# Nanobody substitutions against KapA

The target was the serine/threonine kinase associate protein KapA from Myxococcaceae.

Target sequence: MDMLPQPSRTLKFDGFWRWLQEHTQCILRCGSVDAMLYDHDDFHWVVLEEDRQHIIQVLKGKVLVGELVMAGREVTEVNVAPDPDSGTQGHFLVELMGGPKEDPQVLYHFIMAHGIDPAPGHKDLKH

Starting nanobody, numbered sequentially: EVQLVESGGGLVQPGGSLRLSCAASGSISSIKAMAWYRQAPGKGRELVAGITSDGTTDYADSVKGRFTISRDNAKNTLYLQMNSLRPEDTAVYYCAFEIEDPRYDGTVLYWGQGTLVTVSS

The two are predicted to dock like this:
């Protein structure tokens, strides 16, 4: 998976992770090279940290539907850009980078409805 | 929201000069560092020059003595004076500002959209 050609922002992993804990309702999709979790009308997301692992869970009611366990310590930087595939919806692509310095790899990704946007009037809790 | 806009790119002959500008707008709090990066076709993005808030500068070896980074703190504007340009300097040049952002309890590196510099006869 290639790196974003033009990120608008680069964050440290810990900053992104702290931000994400307050914006779980904006997750539309997340995944790794081998696995993906998708949002659905009946789903809600839980973001938690246990045993030094960074965990994303999606639940339907009280039932765990899926889980992504991330090795956050392997993430070297987080690149954020408008999602080119969203058209006018204004979604954001977040790529969590890692791997060798001379050959950076996308380890994990998120598609977010918004929430990186600082504007207060753009928060729509109905997502 | 912070936005960065680069300008000053263009076509120039080898040995020529260009001056790039990067103007920052929006609600800018504490700038920790500013830098110019470049990306040639098919290559990774590389640091060209940086300047920290205390005025300390750093340059890639390939541009030392030819490029000068400077800033205007009153206008939140970053400059890159490029002299003795060579074909290998051909790239899209991006500015980046490292700004404190309390939403992330740290700093965020904001990027501009880039300005193309072509050095060719």
């Amino acid at each position: 998976m290639d790196m974003l050609p033009q990120p608008s922002r680069t964050l440290k992993f810990d900053g992104f992770w702290r931000w994400l804990q307050e914006h779980t309702q904006c997750i539309l999709r997340c995944g790794s090279v081998d696995a993906m979790l998708y949002d659905h009308d009946d789903f809600h997301w839980v973001v938690l940290e246990e045993d030094r692992q960074h965990i994303i869970q999606v639940l339907k009611g009280k039932v765990l539907v899926g889980e992504l366990v991330m090795a956050g310590r392997e993430v070297t930087e987080v690149n954020v850009a408008p999602d080119p595939d969203s058209g006018t919806q204004g979604h954001f692509l977040v790529e969590l980078m890692g791997g060798p310095k001379e050959d950076p790899q996308v380890l994990y990704h998120f598609i977010m409805a918004h929430g990186i946007d600082p504007a207060p009037g753009h928060k729509d809790l109905k997502h | 929201e912070v936005q960065l806009v680069e300008s000053g790119g263009g076509l120039v002959q080898p040995g020529g000069s260009l001056r790039l500008s990067c103007a920052a707008s929006g609600s800018i709090s504490s700038i920790k560092a500013m830098a110019w990066y470049r990306q040639a076709p098919g290559k990774g993005r590389e640091l060209v020059a940086g300047i920290t808030s205390d005025g300390t500068t750093d340059y890639a070896d390939s541009v030392k003595g030819r490029f000068t980074i400077s800033r205007d703190n009153a206008k939140n504007t970053l400059y890159l004076q490029m002299n003795s340009l060579r074909p290998e300097d051909t790239a899209v040049y991006y500015c980046a500002f490292e700004i404190e952002d309390p939403r992330y309890d740290g700093t965020v590196l904001y990027w501009g959209q880039g300005t193309l510099v072509t050095v060719s006869s």

All structures and binding outcomes here were predicted by computer, not measured.

## Candidate 1: Ser29Gly + Ser30Ile + Tyr104Phe

This combination outperformed the starting nanobody in silico and became the reference. In CDR3, Tyr104 had packed against the target's Leu11, Gly15 and Trp19. Phe104 kept those contacts and added Ile116, plausibly because a ring without a hydroxyl suited this nonpolar patch. Neither CDR1 position made steady target contact before or after, but with the substitutions made together, none could take sole credit.

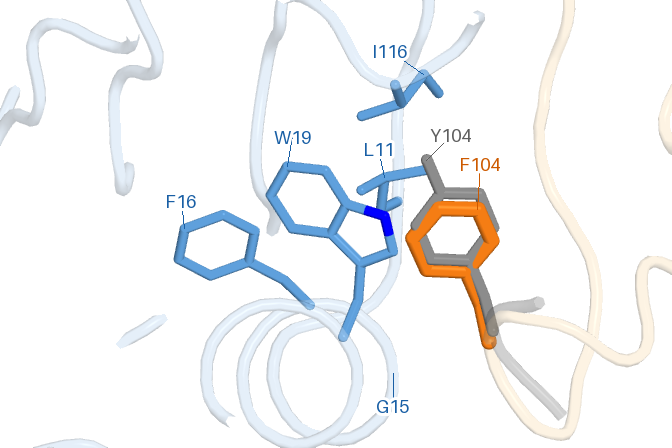
Tyr104Phe with target Leu11, Gly15, Trp19 and Ile116; the old side chain is gray, the new one orange and the target's residues blue. Here and below, any dashes link polar atoms that lie close in one sampled model; the text counts only contacts that most of the models share.

## Candidate 2: Arg103Trp

Predicted binding was reduced, and the reference stood. Arg103, in CDR3, had hydrogen-bonded to the backbone of target Ile116 and formed a salt bridge with Asp117. Trp103 lay against the target's Trp19 and His23 instead, which apparently did not repay the lost polar contacts.

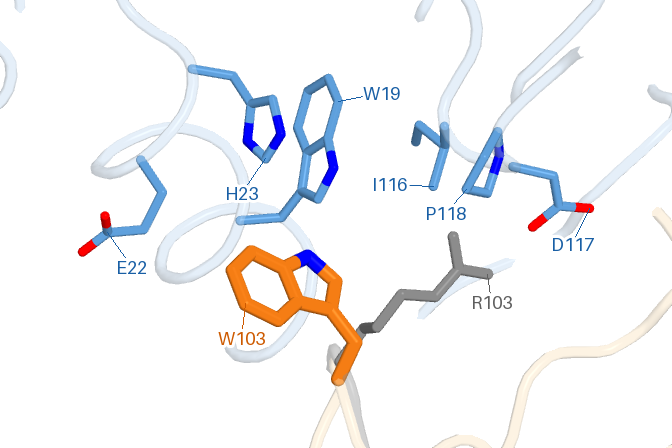
Arg103Trp with target Trp19, His23, Ile116 and Asp117.

## Candidate 3: Thr56Ser + Asp101Glu + Leu109Asp

This candidate underperformed badly in silico and was dropped. It could not be docked with confidence, leaving no new contacts to interpret. Thr56 (CDR2) and Asp101 (CDR3) had lacked steady target contact, whereas Leu109 (CDR3) had packed against target Thr10 and paired with its backbone. A charge there was a plausible culprit, though it was not tested alone.

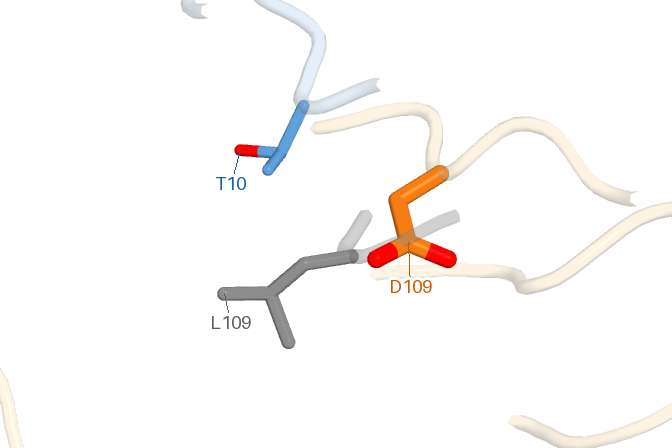
Leu109Asp with target Thr10.

## Candidate 4: Leu109Ile

Leu109Ile was expected to enhance affinity and was carried forward. Both residues packed against target Thr10 and made the same backbone hydrogen bond, so the contacts did not explain the gain. Thr10 lies in a strand, and isoleucine's beta-branched side chain may have favored the extended backbone needed to pair with it.

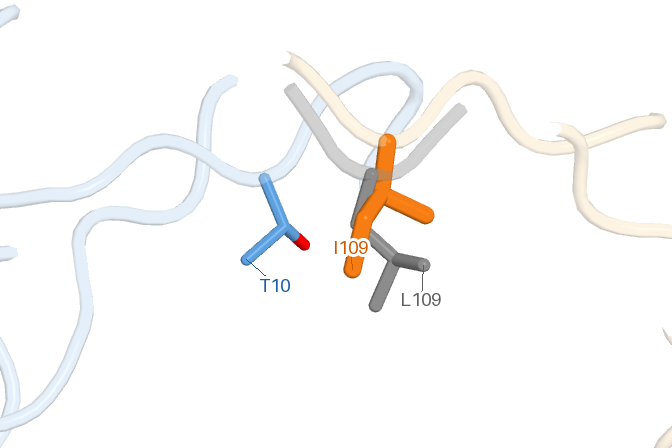
Leu109Ile with target Thr10.

## Candidate 5: Arg103Trp

On the Ile109 background, this substitution was predicted to weaken binding and was not kept. Arg103 had only grazed the target's Ile116, Asp117 and Pro118. Trp103 settled against Trp19 and Glu22, its backbone hydrogen-bonding to target Arg18. As in candidate 2, the ring lay toward the target's helix, seemingly an unrewarding placement.

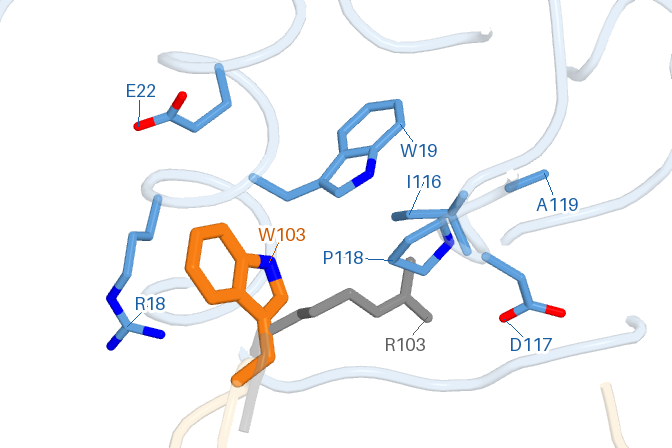
Arg103Trp with target Arg18, Trp19, Glu22 and the Ile116 to Pro118 loop.

## Candidate 6: Arg103His + Val108Ala + Ile109Leu

Predicted binding fell sharply, so the reference was retained. His103 merely brushed target Asp117. In CDR3, Val108 had packed against the target's Arg9 and Leu11, but the smaller alanine reached only Arg9. Leu109 kept the backbone bond to Thr10 but lost the packing. Thinner nonpolar contact along the target strand probably contributed, though the blame could not be divided.

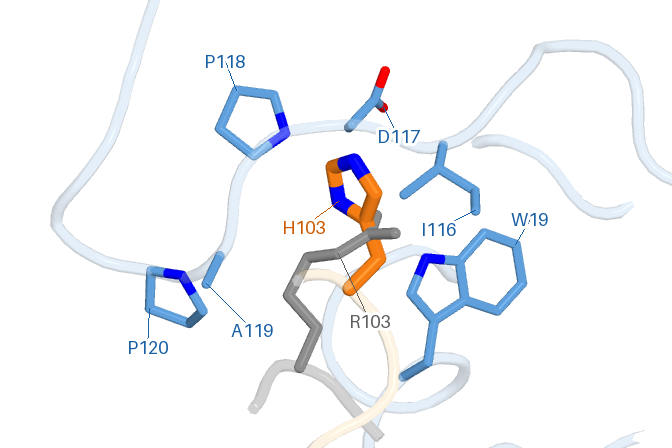
Arg103His with target Trp19, Ile116, Asp117 and Pro118.

## Candidate 7: Phe104Tyr

Restoring tyrosine was expected to hurt binding, and phenylalanine stayed. Tyr104 still touched the target's Gly15, Trp19 and Ile116 and gained a hydrogen bond to the Ile116 backbone, but it lost Leu11. This isolated reversal supported a role for Phe104 in candidate 1 and suggested that nonpolar fit mattered more here than an added hydrogen bond.

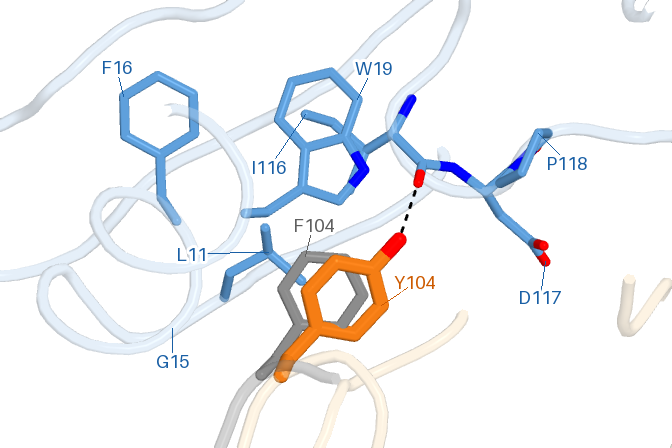
Phe104Tyr with target Leu11, Gly15, Trp19 and Ile116.

## Candidate 8: Asp101Glu

Predicted binding improved, making this the new reference. Neither aspartate nor glutamate made steady target contact, so the contacts offered no explanation. The longer side chain, with the same charge, may have altered how CDR3 was held.

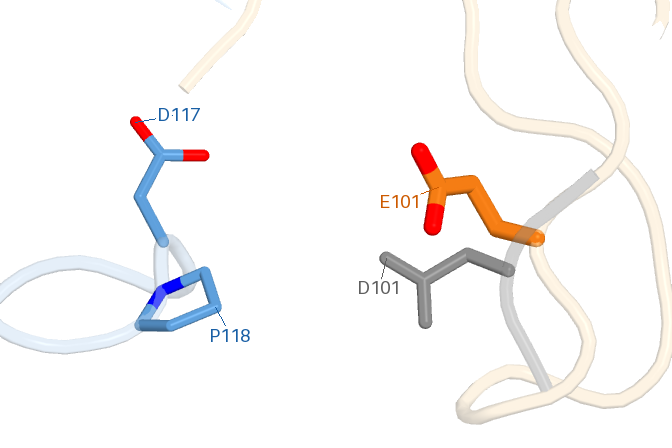
Asp101Glu with target Asp117 and Pro118.

## Candidate 9: Arg103Trp

With Glu101 in place, Arg103Trp outperformed the reference in silico and was adopted. Arg103 had hydrogen-bonded to the backbone of target Ile116 and packed against Pro118. Trp103 now lay along Ile116, Asp117 and Pro118, rather than against the helix. The binder's Phe104 exchanged target Ile116 for Phe16, while Val108 picked up Ile116.

Only Asp101Glu separated this candidate from candidate 5, so the value of tryptophan depended on that neighbor, perhaps because it let the ring reach the target loop.

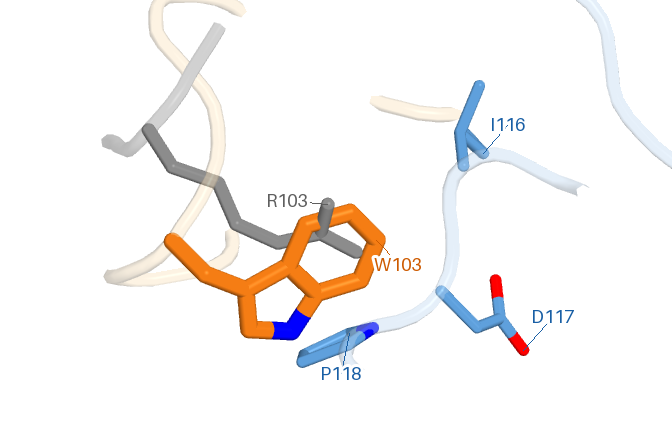
Arg103Trp with target Ile116, Asp117 and Pro118.

## Candidate 10: Trp103Thr

Threonine was predicted to weaken binding greatly and was rejected. It gave up tryptophan's packing along the target loop and only skimmed Trp19. The binder's Phe104 switched from target Phe16 back to Ile116, and Val108 lost Ile116, suggesting that the large ring had also supported its neighbors' fit.

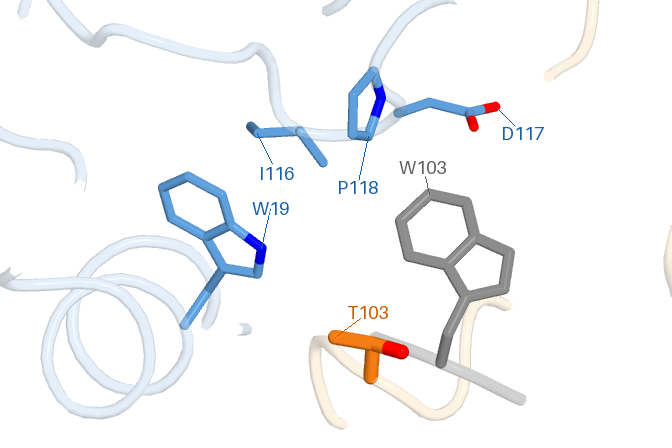
Trp103Thr with target Trp19, Ile116, Asp117 and Pro118.

## Candidate 11: Asp105Tyr + Val108Trp + Ile109Ser

These substitutions were expected to reduce affinity severely and were discarded. No reliable bound arrangement emerged. In the reference, Asp105 (CDR3) had formed a salt bridge with target Arg18, Val108 had fitted against Arg9, Leu11 and Ile116, and Ile109 had packed against Thr10. Lost charge pairing, crowding by tryptophan or weaker packing by serine could each have contributed.

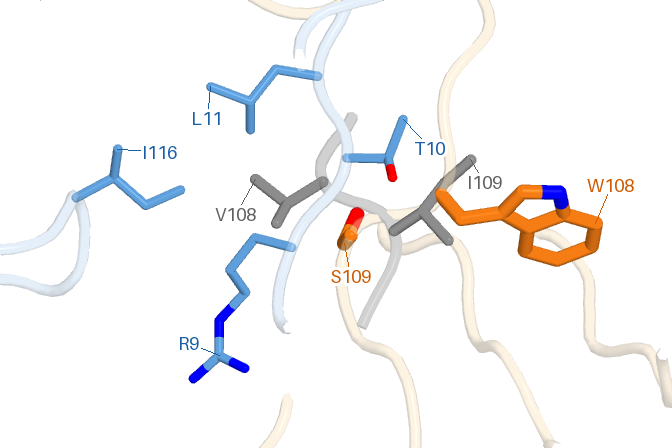
Val108Trp + Ile109Ser laid onto the earlier design's pose, with target Arg9, Thr10, Leu11 and Ile116.

## Candidate 12: Trp103Met

Methionine underperformed in silico, leaving tryptophan in place. Met103 kept target Pro118, touched Trp19 and made a backbone hydrogen bond to Arg18, but lost Ile116 and Asp117. The nanobody shifted: its Glu1 now met target Asp117, Phe104 traded Phe16 for Ile116, and Val108 lost Leu11 and Ile116. A flexible nonpolar chain seemed an incomplete replacement for a flat ring.

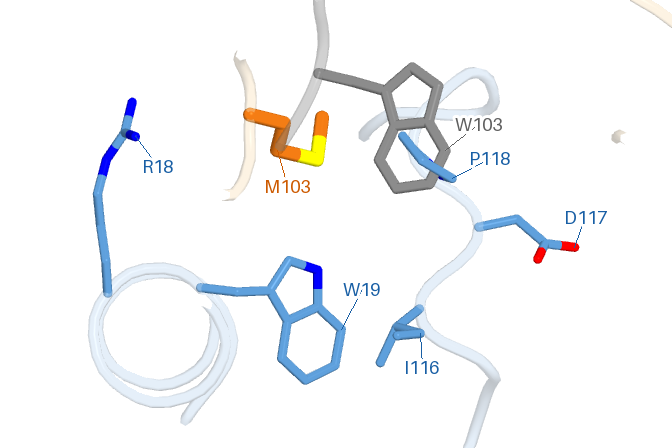
Trp103Met with target Arg18, Trp19, Ile116, Asp117 and Pro118.

## Candidate 13: Thr107Met

Predicted binding was reduced, so threonine remained. Either residue at this CDR3 position made only glancing contact with target Thr10 and Leu11, and the backbone of binder Asp105 even gained a hydrogen bond to target Arg18. The contacts did not account for the decline.

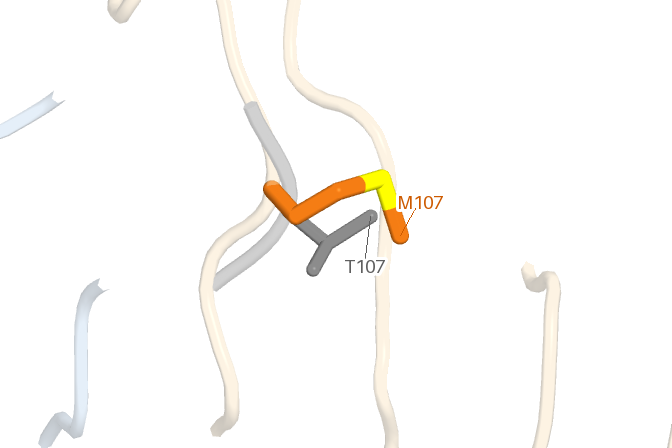
Thr107Met, with no target residue close enough to be drawn.

## Candidate 14: Phe104Gln

Phe104Gln was expected to reduce affinity and was set aside. Glutamine kept the target's Leu11 and Gly15, hydrogen-bonded to the Gly15 backbone, and bonded to Arg18 through its own backbone. However, it lost Phe16 and Trp19, while binder Val108 lost Ile116. As with tyrosine, new hydrogen bonds apparently could not offset poorer nonpolar packing.

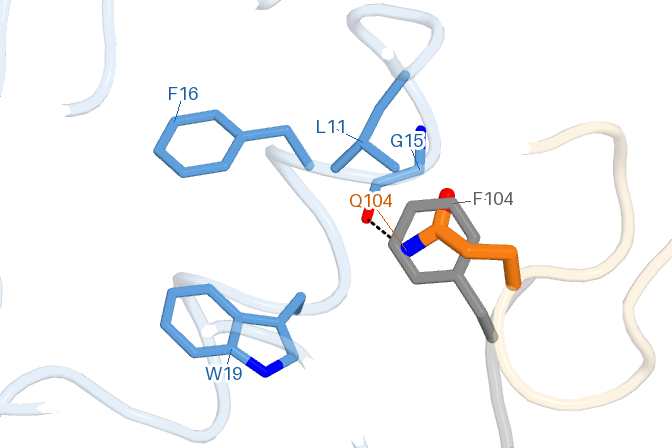
Phe104Gln with target Leu11, Gly15, Phe16 and Trp19.

## Candidate 15: Tyr110Arg

Arginine underperformed by a wide margin in silico and was not adopted. Tyr110, in CDR3, had packed against target Arg9, whereas the variant could not be placed confidently. The substitution probably replaced a favorable ring contact with repulsion between positive charges.

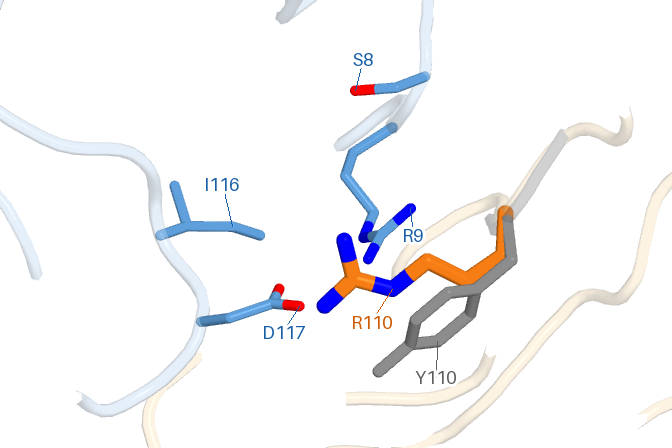
Tyr110Arg laid onto the earlier design's pose, with target Ser8, Arg9, Ile116 and Asp117.

## Candidate 16: Trp103Ser

Serine was expected to hurt binding substantially, and the reference held. Ser103 made no steady target contact, and the nanobody moved. Its Phe104 left target Phe16 for Ile116 and Pro118, Val108 lost Ile116, and Glu1 lost a salt bridge with Arg9. Like threonine, serine was presumably too small to cover the loop.

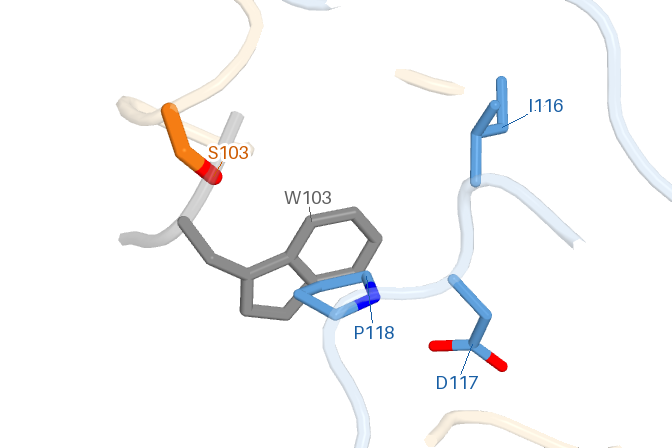
Trp103Ser with target Ile116, Asp117 and Pro118.

## The final design and what the predictions favored

Candidate 9 was the best overall, carrying Ser29Gly + Ser30Ile + Asp101Glu + Arg103Trp + Tyr104Phe + Leu109Ile. It far outperformed the starting nanobody in silico, with a confidently modelled interface.

Final sequence: EVQLVESGGGLVQPGGSLRLSCAASGSIGIIKAMAWYRQAPGKGRELVAGITSDGTTDYADSVKGRFTISRDNAKNTLYLQMNSLRPEDTAVYYCAFEIEEPWFDGTVIYWGQGTLVTVSS

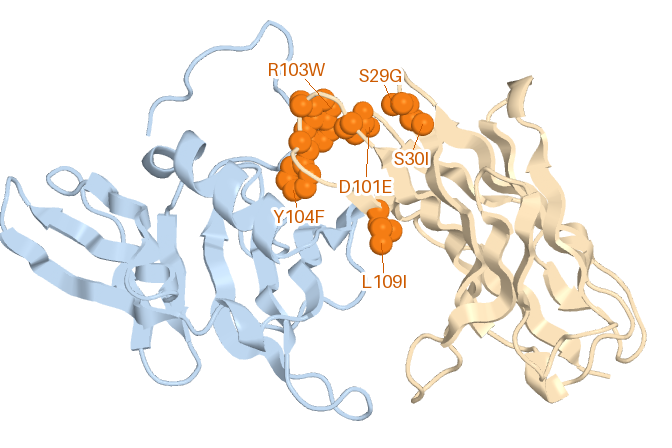
The whole final complex, with the target pale blue, the binder pale orange and side chains that differ from the start as orange spheres.

Along the target's Ser8 to Leu11 strand, the predictions favored backbone pairing backed by nonpolar packing. The binder's Ile109 paired with Thr10 and did better than leucine, Val108 covered Arg9, Leu11 and Ile116, and Tyr110 lay against Arg9. Framework residues, never varied, also took part: Trp111 paired with Ser8, Arg45 and Tyr94 met Gln6, and Glu1 formed a salt bridge with Arg9.

At the target's helix, the predictions favored a nonpolar ring, Phe104, against Leu11, Gly15, Phe16 and Trp19, with acidic Asp105 retained opposite Arg18. For the target's Ile116 to Pro118 loop they favored a broad aromatic at binder position 103, but only once Glu101 was present.

On the binder, the predictions argued against small residues at 103, polar groups at 104, methionine at 107 and arginine at 110. Shrinking or enlarging Val108, making 109 polar and removing the charge at 105 also looked risky, though these were only tried in combination.